The target was the uncharacterized protein YwmC from Bacillus subtilis.

Target sequence: AEKTETEAKAPANVAVLLDASGSMAKRIDGVSKFNSAKKEISKFASSLPEGTQVKMSVFGSEGNNKNSGKVQSCEAIRNVYGFQSFNEQSFLNSLNTIGPTGWTPIAKALNEAKSSFDQLDAKGEKVVYLLTDGEETCGGNPIKTAKELQKDNITVNVIGFDYKEGYKGQLNAIAKVGGGEYFPAYTQKDVEKIFTQQSLMLSK

Starting nanobody (numbered sequentially, not by an antibody scheme): QLQLVESGGGLVQAGGSLRLSCTASGSTGIMGWFRQGPGKEREFVAVISSSGGSTYYVDSVKGRFTISRDNAKNTLYLQMNSLKSEDTAVYYCAAKGLFNPRELYWGKGTRVTVSS

Co-folded model of the target and the binder:
């Protein structure tokens, strides 16, 4: 059969917000959660339709995970890959020196994504993927922030990667008020499954 | 251009089973099934990775539908069990090219009608 009913939609604009807090250094099956996430994000982005604008920020990548490093860590939102067509080598190079270190400024990361979308003159859906193993620890209100993104037609999806059970409530609420979906993941393969489905959804 | 041809649709009684197939004219990467019910937008049903090792389903079909693939035959399957009237839809095969993972191809669809 020939391809006769492809809808010509503007490609989505995708922001990935990767938790680089200290807990992301934990290893599952020999690989840190941070490195597992990087690999799966790269595979996901490389499969998105031509013309998709991809952005990547990491949060909590500076300071330390003690009180002495909290201020520095909670201010650390690094836009490591600005909205542009995905190039895997450039993406991986931009992350070479970043490792999981500090605290978890989820609200600030969401605000940075909103500001980046505000500066983007693009058609197509606006979608955030927040990948984290924990709750906000920097005093922000990520649920309120996600609601503000939703009001700007920015969908907020949350991937909870090997999180403590008590964090499920906040992560679910962020996705719900952000108009997106909460995806629990416990292994790198779970993240792969989620992104496989999401790649197909963003390609339709 | 990659071509996708679905087959296996038809009329089936509630509680029954049906197996859909989708044959691709060449090698494929990620493949999946979508469906469009009367008066509804096309919705995701299931997806399978290039190797067949990873699958994901919409909640409404979990435990009832099984997606699988045979890469030697370039064929995707959807085994649908315990069918409900809500499963009535046109079912579409979707696939990415193995060497062009940014391009998505669609079949023309196969109709499934579940009667009470």
């Amino acid at each position: 059969a020939e391809k006769t009913e492809t809808e010509a939609k503007a490609p989505a604009n995708v922001a990935v917000l990767l938790d680089a807090s200290g807990s992301m250094a934990k290893r599952i099956d020999g690989v840190s959660k941070f490195n597992s996430a990087k690999k799966e994000i790269s595979k996901f982005a490389s499969s998105l339709p031509e013309g998709t604008q991809v952005k990547m920020s990491v949060f909590g990548s500076e300071g330390n995970n003690k009180n002495s490093g909290k201020v520095q860590s909670c201010e650390a939102i690094r836009n490591v890959y600005g909205f542009q067509s995905f190039n895997e080598q450039s993406f991986l190079n931009s992350l070479n020196t970043i490792g999981p270190t500090g605290w978890t400024p989820i609200a600030k990361a969401l605000n940075e994504a909103k500001s980046s979308f505000d500066q983007l003159d693009a058609k197509g859906e606006k979608v955030v993927y927040l990948l984290t193993d924990g709750e906000e620890t920097c005093g922000g209100n990520p649920i309120k922030t996600a609601k503000e993104l939703q009001k700007d037609n920015i969908t907020v999806n949350v991937i909870g990667f090997d999180y403590k059970e008590g964090y499920k409530g906040q992560l679910n609420a962020i996705a719900k008020v952000g108009g997106g979906e909460y995806f629990p993941a416990y292994t790198q393969k779970d993240v792969e499954k989620i992104f496989t489905q999401q790649s197909l959804m963003l390609s339709k | 251009q990659l071509q996708l041809v679905e087959s296996g649709g038809g009329l089936v009684q509630a509680g029954g089973s049906l197996r859909l197939s989708c044959t691709a004219s060449g090698s494929t990467g990620i493949m999946g099934w979508f469906r469009q019910g009367p008066g509804k937008e096309r919705e995701f049903v299931a997806v399978i990775s290039s190797s067949g090792g990873s699958t994901y389903y919409v909640d409404s079909v979990k435990g009832r539908f099984t997606i699988s693939r045979d890469n030697a035959k370039n064929t995707l399957y959807l085994q649908m069990n315990s069918l409900k009237s809500e499963d009535t839809a046109v079912y579409y095969c979707a696939a990415k090219g193995l060497f062009n993972p940014r391009e998505l191809y669609w079949g023309k669809g196969t109709r499934v009608t579940v009667s009470s």

All structures and binding outcomes described here were predicted computationally, and none was measured.

## Design 1: Arg102Ile

The swap Arg102Ile, in the nanobody's third binding loop (CDR3), made the modelled interaction far weaker. Arginine had hydrogen-bonded to the backbone of target Leu48 and Phe86 and rested against Leu48 and Pro49. An isoleucine side chain cannot donate such bonds, which may explain why the binder could no longer be placed reliably. The starting sequence remained the incumbent, the best design so far.

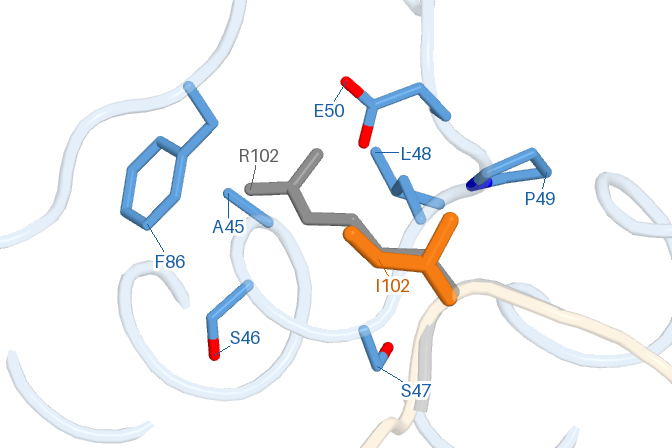
Arg102Ile is shown beside target Ala45 to Glu50 and Phe86, with the old side chain gray, the new one orange and the target's residues blue. The close-ups each come from a single predicted structure, whose polar contacts are dashed; the description keeps to bonds found in a majority of the models.

## Design 2: Ser54Tyr

With Ser54Tyr in CDR2, the nanobody was predicted to bind far more weakly, and the swap was dropped. Serine had formed a hydrogen bond with target Glu192 and lain against Lys193. Tyrosine gave no dependable binding arrangement, perhaps because its ring did not fit where a small hydroxyl had.

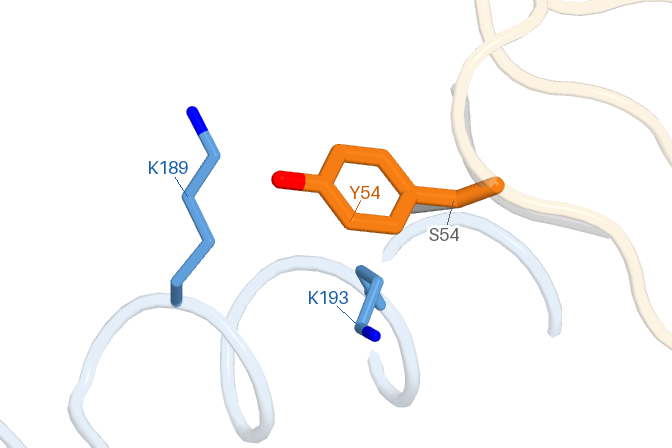
Ser54Tyr is shown near target Lys189 and Lys193, with the old binder superposed on the new pose.

## Design 3: Ser50Gly

Ser50Gly, also in CDR2, was expected to give a slightly stronger binder, and this design became the incumbent. Neither residue touched the target consistently, although binder Ser54 gained packing against target Glu192. Glycine's backbone freedom may have let the loop settle a little better.

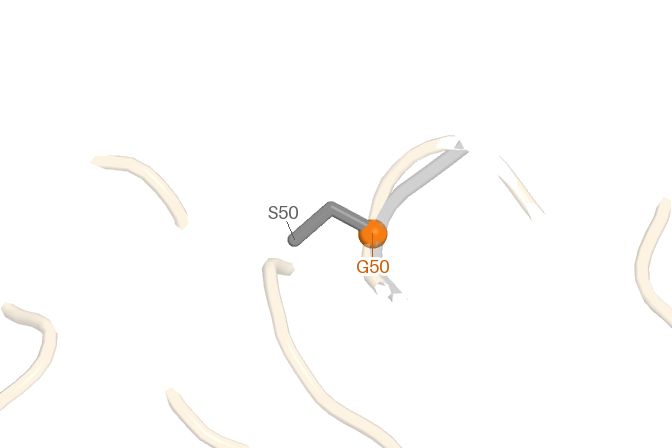
Ser50Gly is shown with no target residue near enough to draw.

## Design 4: Lys96Leu

The modelled interaction became much weaker with Lys96Leu in CDR3, so the incumbent stood. Lysine had hydrogen-bonded to the backbone of target Ser47 and to Ser199 and Ser203, linking two helical segments. Leucine offers hydrocarbon without the terminal amine, and losing that link plausibly left the binder's position uncertain.

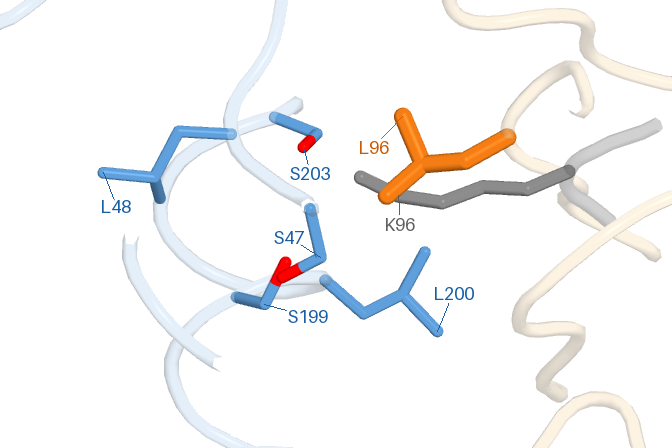
Lys96Leu is shown with target Ser47, Leu48, Ser199, Leu200 and Ser203.

## Design 5: Lys96Gln

The Lys96Gln design was predicted to bind much more weakly than the incumbent and was set aside. Although glutamine can donate hydrogen bonds, no convincing complex emerged. Polarity alone therefore seemed insufficient at the target's three serines, where lysine's reach or charge may also have mattered.

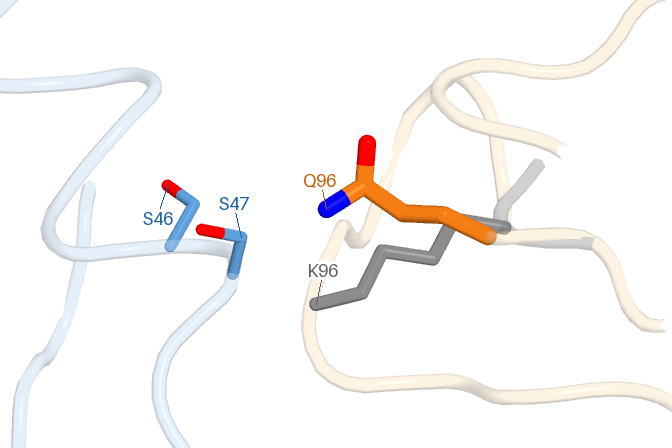
Lys96Gln is shown near target Ser46 and Ser47, with the old binder superposed on the new pose.

## Design 6: Gly97Ser and Leu104Ala

The CDR3 swaps Gly97Ser and Leu104Ala together strengthened the modelled interaction, and both entered the incumbent. Binder position 97 had no persistent contact before or after. Leu104 had lain against target Leu200, Ser203 and Lys204, whereas alanine only grazed the first two.

The binder also shifted. Its Arg42 gained packing against target Met201 and Lys204, its Phe34 exchanged target Lys204 for Gln197, and its Phe44 left target Leu200 and Met201. A smaller residue at 104 may have allowed this reseating, but neither swap was tested alone.

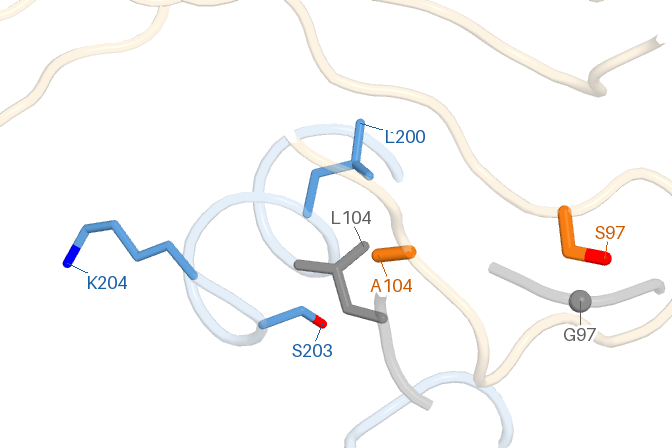
Leu104Ala and Gly97Ser are shown with target Leu200, Ser203 and Lys204.

## Design 7: Lys96Met

Lys96Met was expected to yield a weaker binder than the new incumbent and was not kept. Methionine packed against target Thr196 and Leu200 but lacked lysine's hydrogen bonds to Ser199 and the Ser47 backbone. Among other changes, binder Glu41 came near the like-charged target Glu125. A long, flexible side chain apparently replaced some of lysine's packing without compensating for its amine.

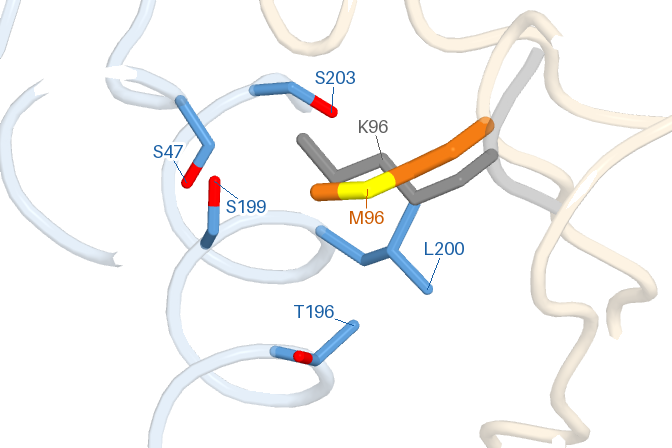
Lys96Met is shown among target Ser47, Thr196, Ser199, Leu200 and Ser203.

## Design 8: Lys96Tyr and Pro101Asn

Combining Lys96Tyr with Pro101Asn in CDR3 greatly weakened the modelled interaction, and both swaps were discarded. In the incumbent, both positions met target Ser47, lysine through a backbone hydrogen bond and proline through packing. The variant had no trustworthy placement. A bulky ring at 96 or a looser loop at 101 could have been responsible.

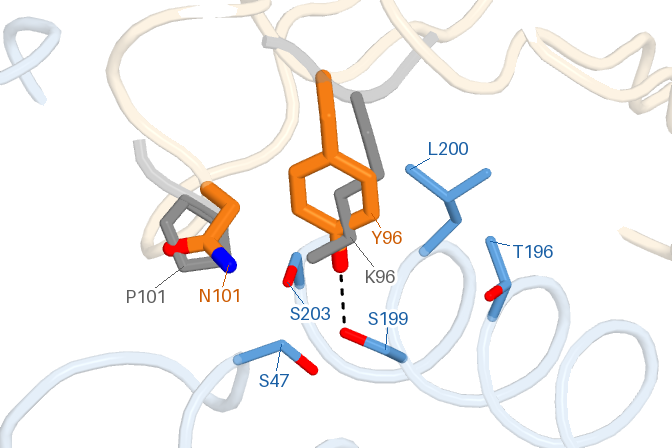
Lys96Tyr and Pro101Asn are shown with target Ser47, Thr196, Ser199, Leu200 and Ser203.

## Design 9: Ala94Val

After Ala94Val, at the base of CDR3, the nanobody was predicted to bind far more weakly, so alanine stayed. Both residues contacted target Leu200, but the surroundings changed. Binder Phe34, Arg42 and Val47 lost their packing against target Gln197, Met201 and Lys193, respectively. Arg42 gained a backbone hydrogen bond to target Lys204, but their positive charges also came close. Valine's extra bulk probably disturbed a tight fit.

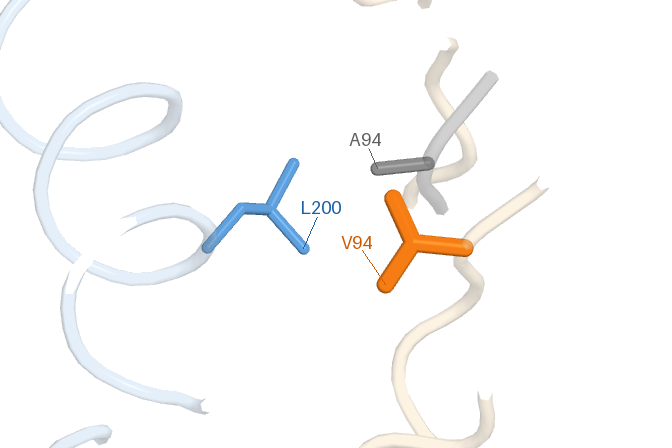
Ala94Val is shown beside target Leu200.

## Design 10: Val47Asp and Tyr56Pro

Val47Asp and Tyr56Pro, on either side of CDR2, were expected to produce a much weaker binder, and neither was retained. Valine had packed against target Lys193 and Gln197, while tyrosine had contacted target Lys193 and Ile194 and hydrogen-bonded to the Pro184 backbone. The new complex could not be modelled with confidence. Burying a carboxylate, removing the ring or distorting a strand with proline could each have contributed.

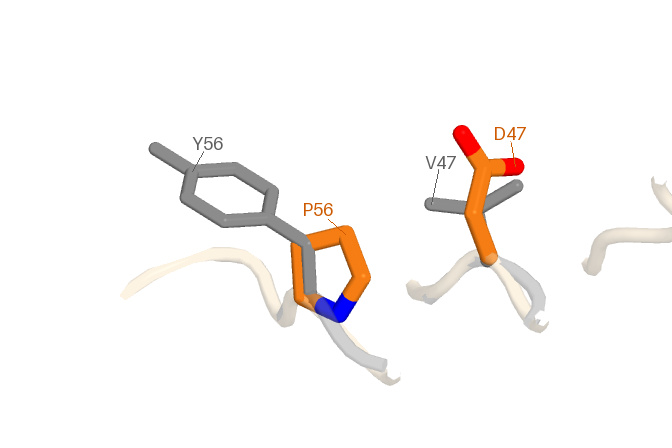
Tyr56Pro and Val47Asp are shown with the old binder superposed on the new pose and no target residue near enough to draw.

## Design 11: Lys96Thr

Lys96Thr left the modelled interaction far weaker and the incumbent unchanged. No reliable binding geometry was found. Threonine is short and branched, and its hydroxyl probably could not bridge target Ser47 and Ser199 as lysine's amine had.

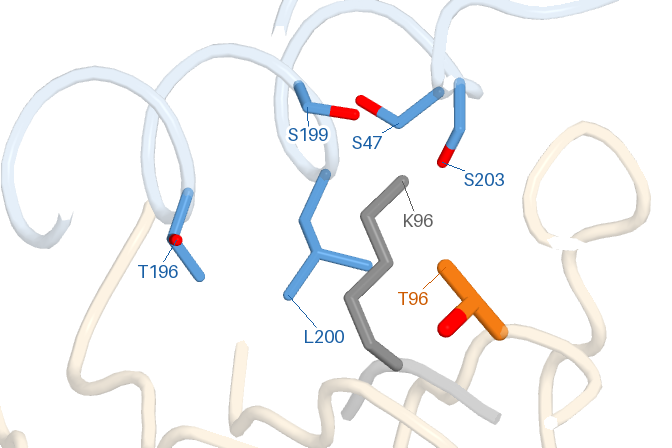
Lys96Thr is shown with target Ser47, Thr196, Ser199, Leu200 and Ser203.

## Design 12: Leu98Ala and Ala104Leu

The design carrying Leu98Ala and Ala104Leu in CDR3 was predicted to bind much more weakly and was abandoned. Neither residue at binder position 98 made a lasting contact. The restored Leu104 again lay against target Ser203 and Lys204, and the binder moved, losing the Phe34 and Arg42 contacts acquired in Design 6. This reversal suggested that bulk at 104 governed the seating, although an effect of Leu98Ala on loop shape could not be excluded.

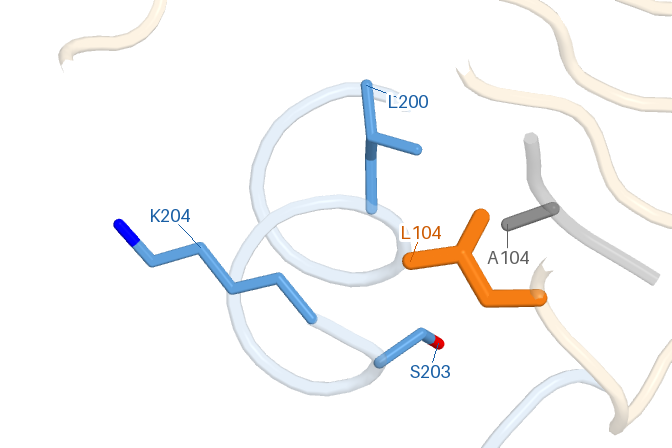
Ala104Leu is shown with target Leu200, Ser203 and Lys204.

## Design 13: Thr55Tyr

With Thr55Tyr in CDR2, a far weaker binder was expected, and threonine was kept. Both residues merely brushed target Lys193, so local contacts did not explain the result. Elsewhere, binder Phe34 lost target Gln197 and binder Arg42 lost target Met201 and Lys204. New contacts from binder Gln1 and Ile30 apparently did not compensate.

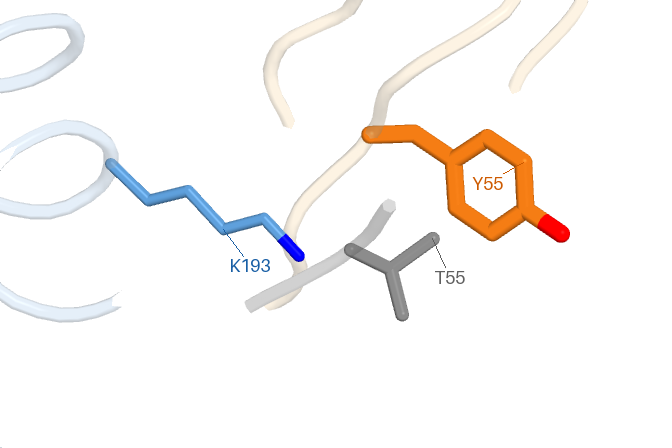
Thr55Tyr is shown beside target Lys193.

## Design 14: Ile30Pro

Ile30Pro, in CDR1, gave a design predicted to bind more tightly, which became the incumbent. Proline preserved the packing against target Thr196, while binder Arg102 moved its hydrogen bond from the backbone of target Ser46 to that of Leu48. Proline may have stiffened CDR1 in a suitable shape, though the contacts alone did not establish a cause.

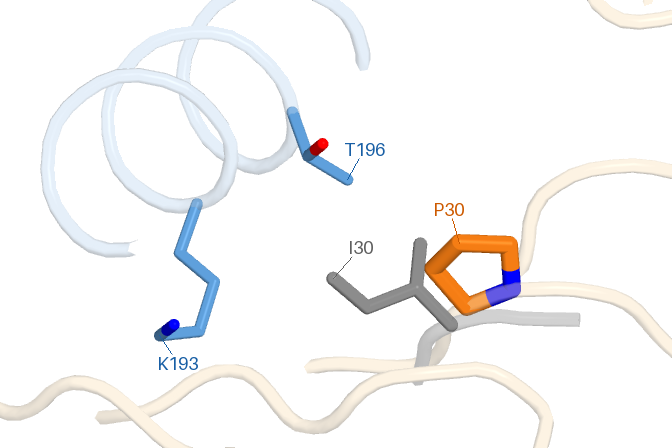
Ile30Pro is shown with target Lys193 and Thr196.

## Design 15: Ala95Met

Ala95Met, at the base of CDR3, left the strength of the modelled interaction about the same and was not adopted. Like alanine, methionine hardly reached target Leu200, suggesting that its added bulk lay away from the interface. A new hydrogen bond from binder Trp106 to the backbone of target Leu200 brought no evident benefit.

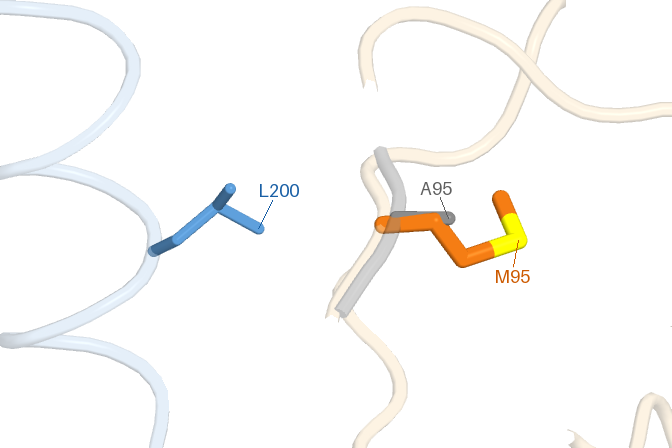
Ala95Met is shown beside target Leu200.

## What the predictions favored

The best overall was Design 14, which carried Ile30Pro, Ser50Gly, Gly97Ser and Leu104Ala. It was predicted to bind far more tightly than the starting nanobody, through a confidently modelled interface.

Final sequence: QLQLVESGGGLVQAGGSLRLSCTASGSTGPMGWFRQGPGKEREFVAVISGSGGSTYYVDSVKGRFTISRDNAKNTLYLQMNSLKSEDTAVYYCAAKSLFNPREAYWGKGTRVTVSS

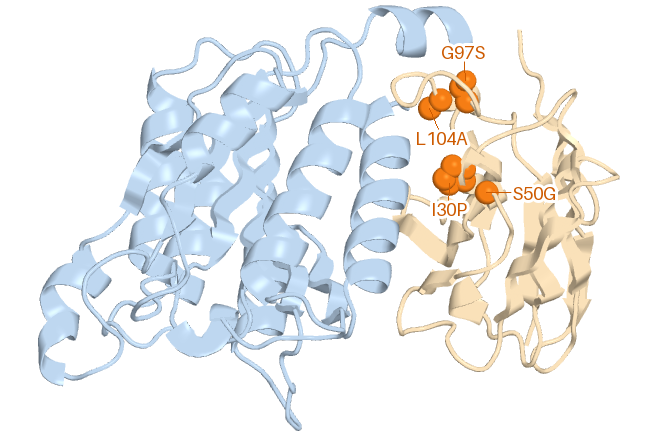
The whole final complex is shown with the target pale blue, the binder pale orange and the side chains that differ from the start as orange spheres.

The predictions favored a binder that covered the target's helical stretch from Asp190 to Met201 with largely nonpolar and aromatic side chains. Binder Phe34, Ala94 and Trp106 surrounded target Leu200, binder Phe44 and Val47 met target Gln197, and binder Pro30 rested on target Thr196. Binder Ser54 and Tyr56 added packing and hydrogen bonds around target Lys193.

They also favored long, positively charged hydrogen-bond donors in CDR3: Lys96 to bridge target Ser47 and Ser199, and Arg102 to reach the backbone of target Leu48. Every replacement tried at those positions weakened predicted binding. Small residues were preferred at binder positions 54 and 94 and, slightly, at 50, while Ser97 and Ala104 were supported as a pair. The models argued against tyrosine at 54 or 55, valine at 94, and the combinations of Val47Asp with Tyr56Pro and Leu98Ala with Ala104Leu.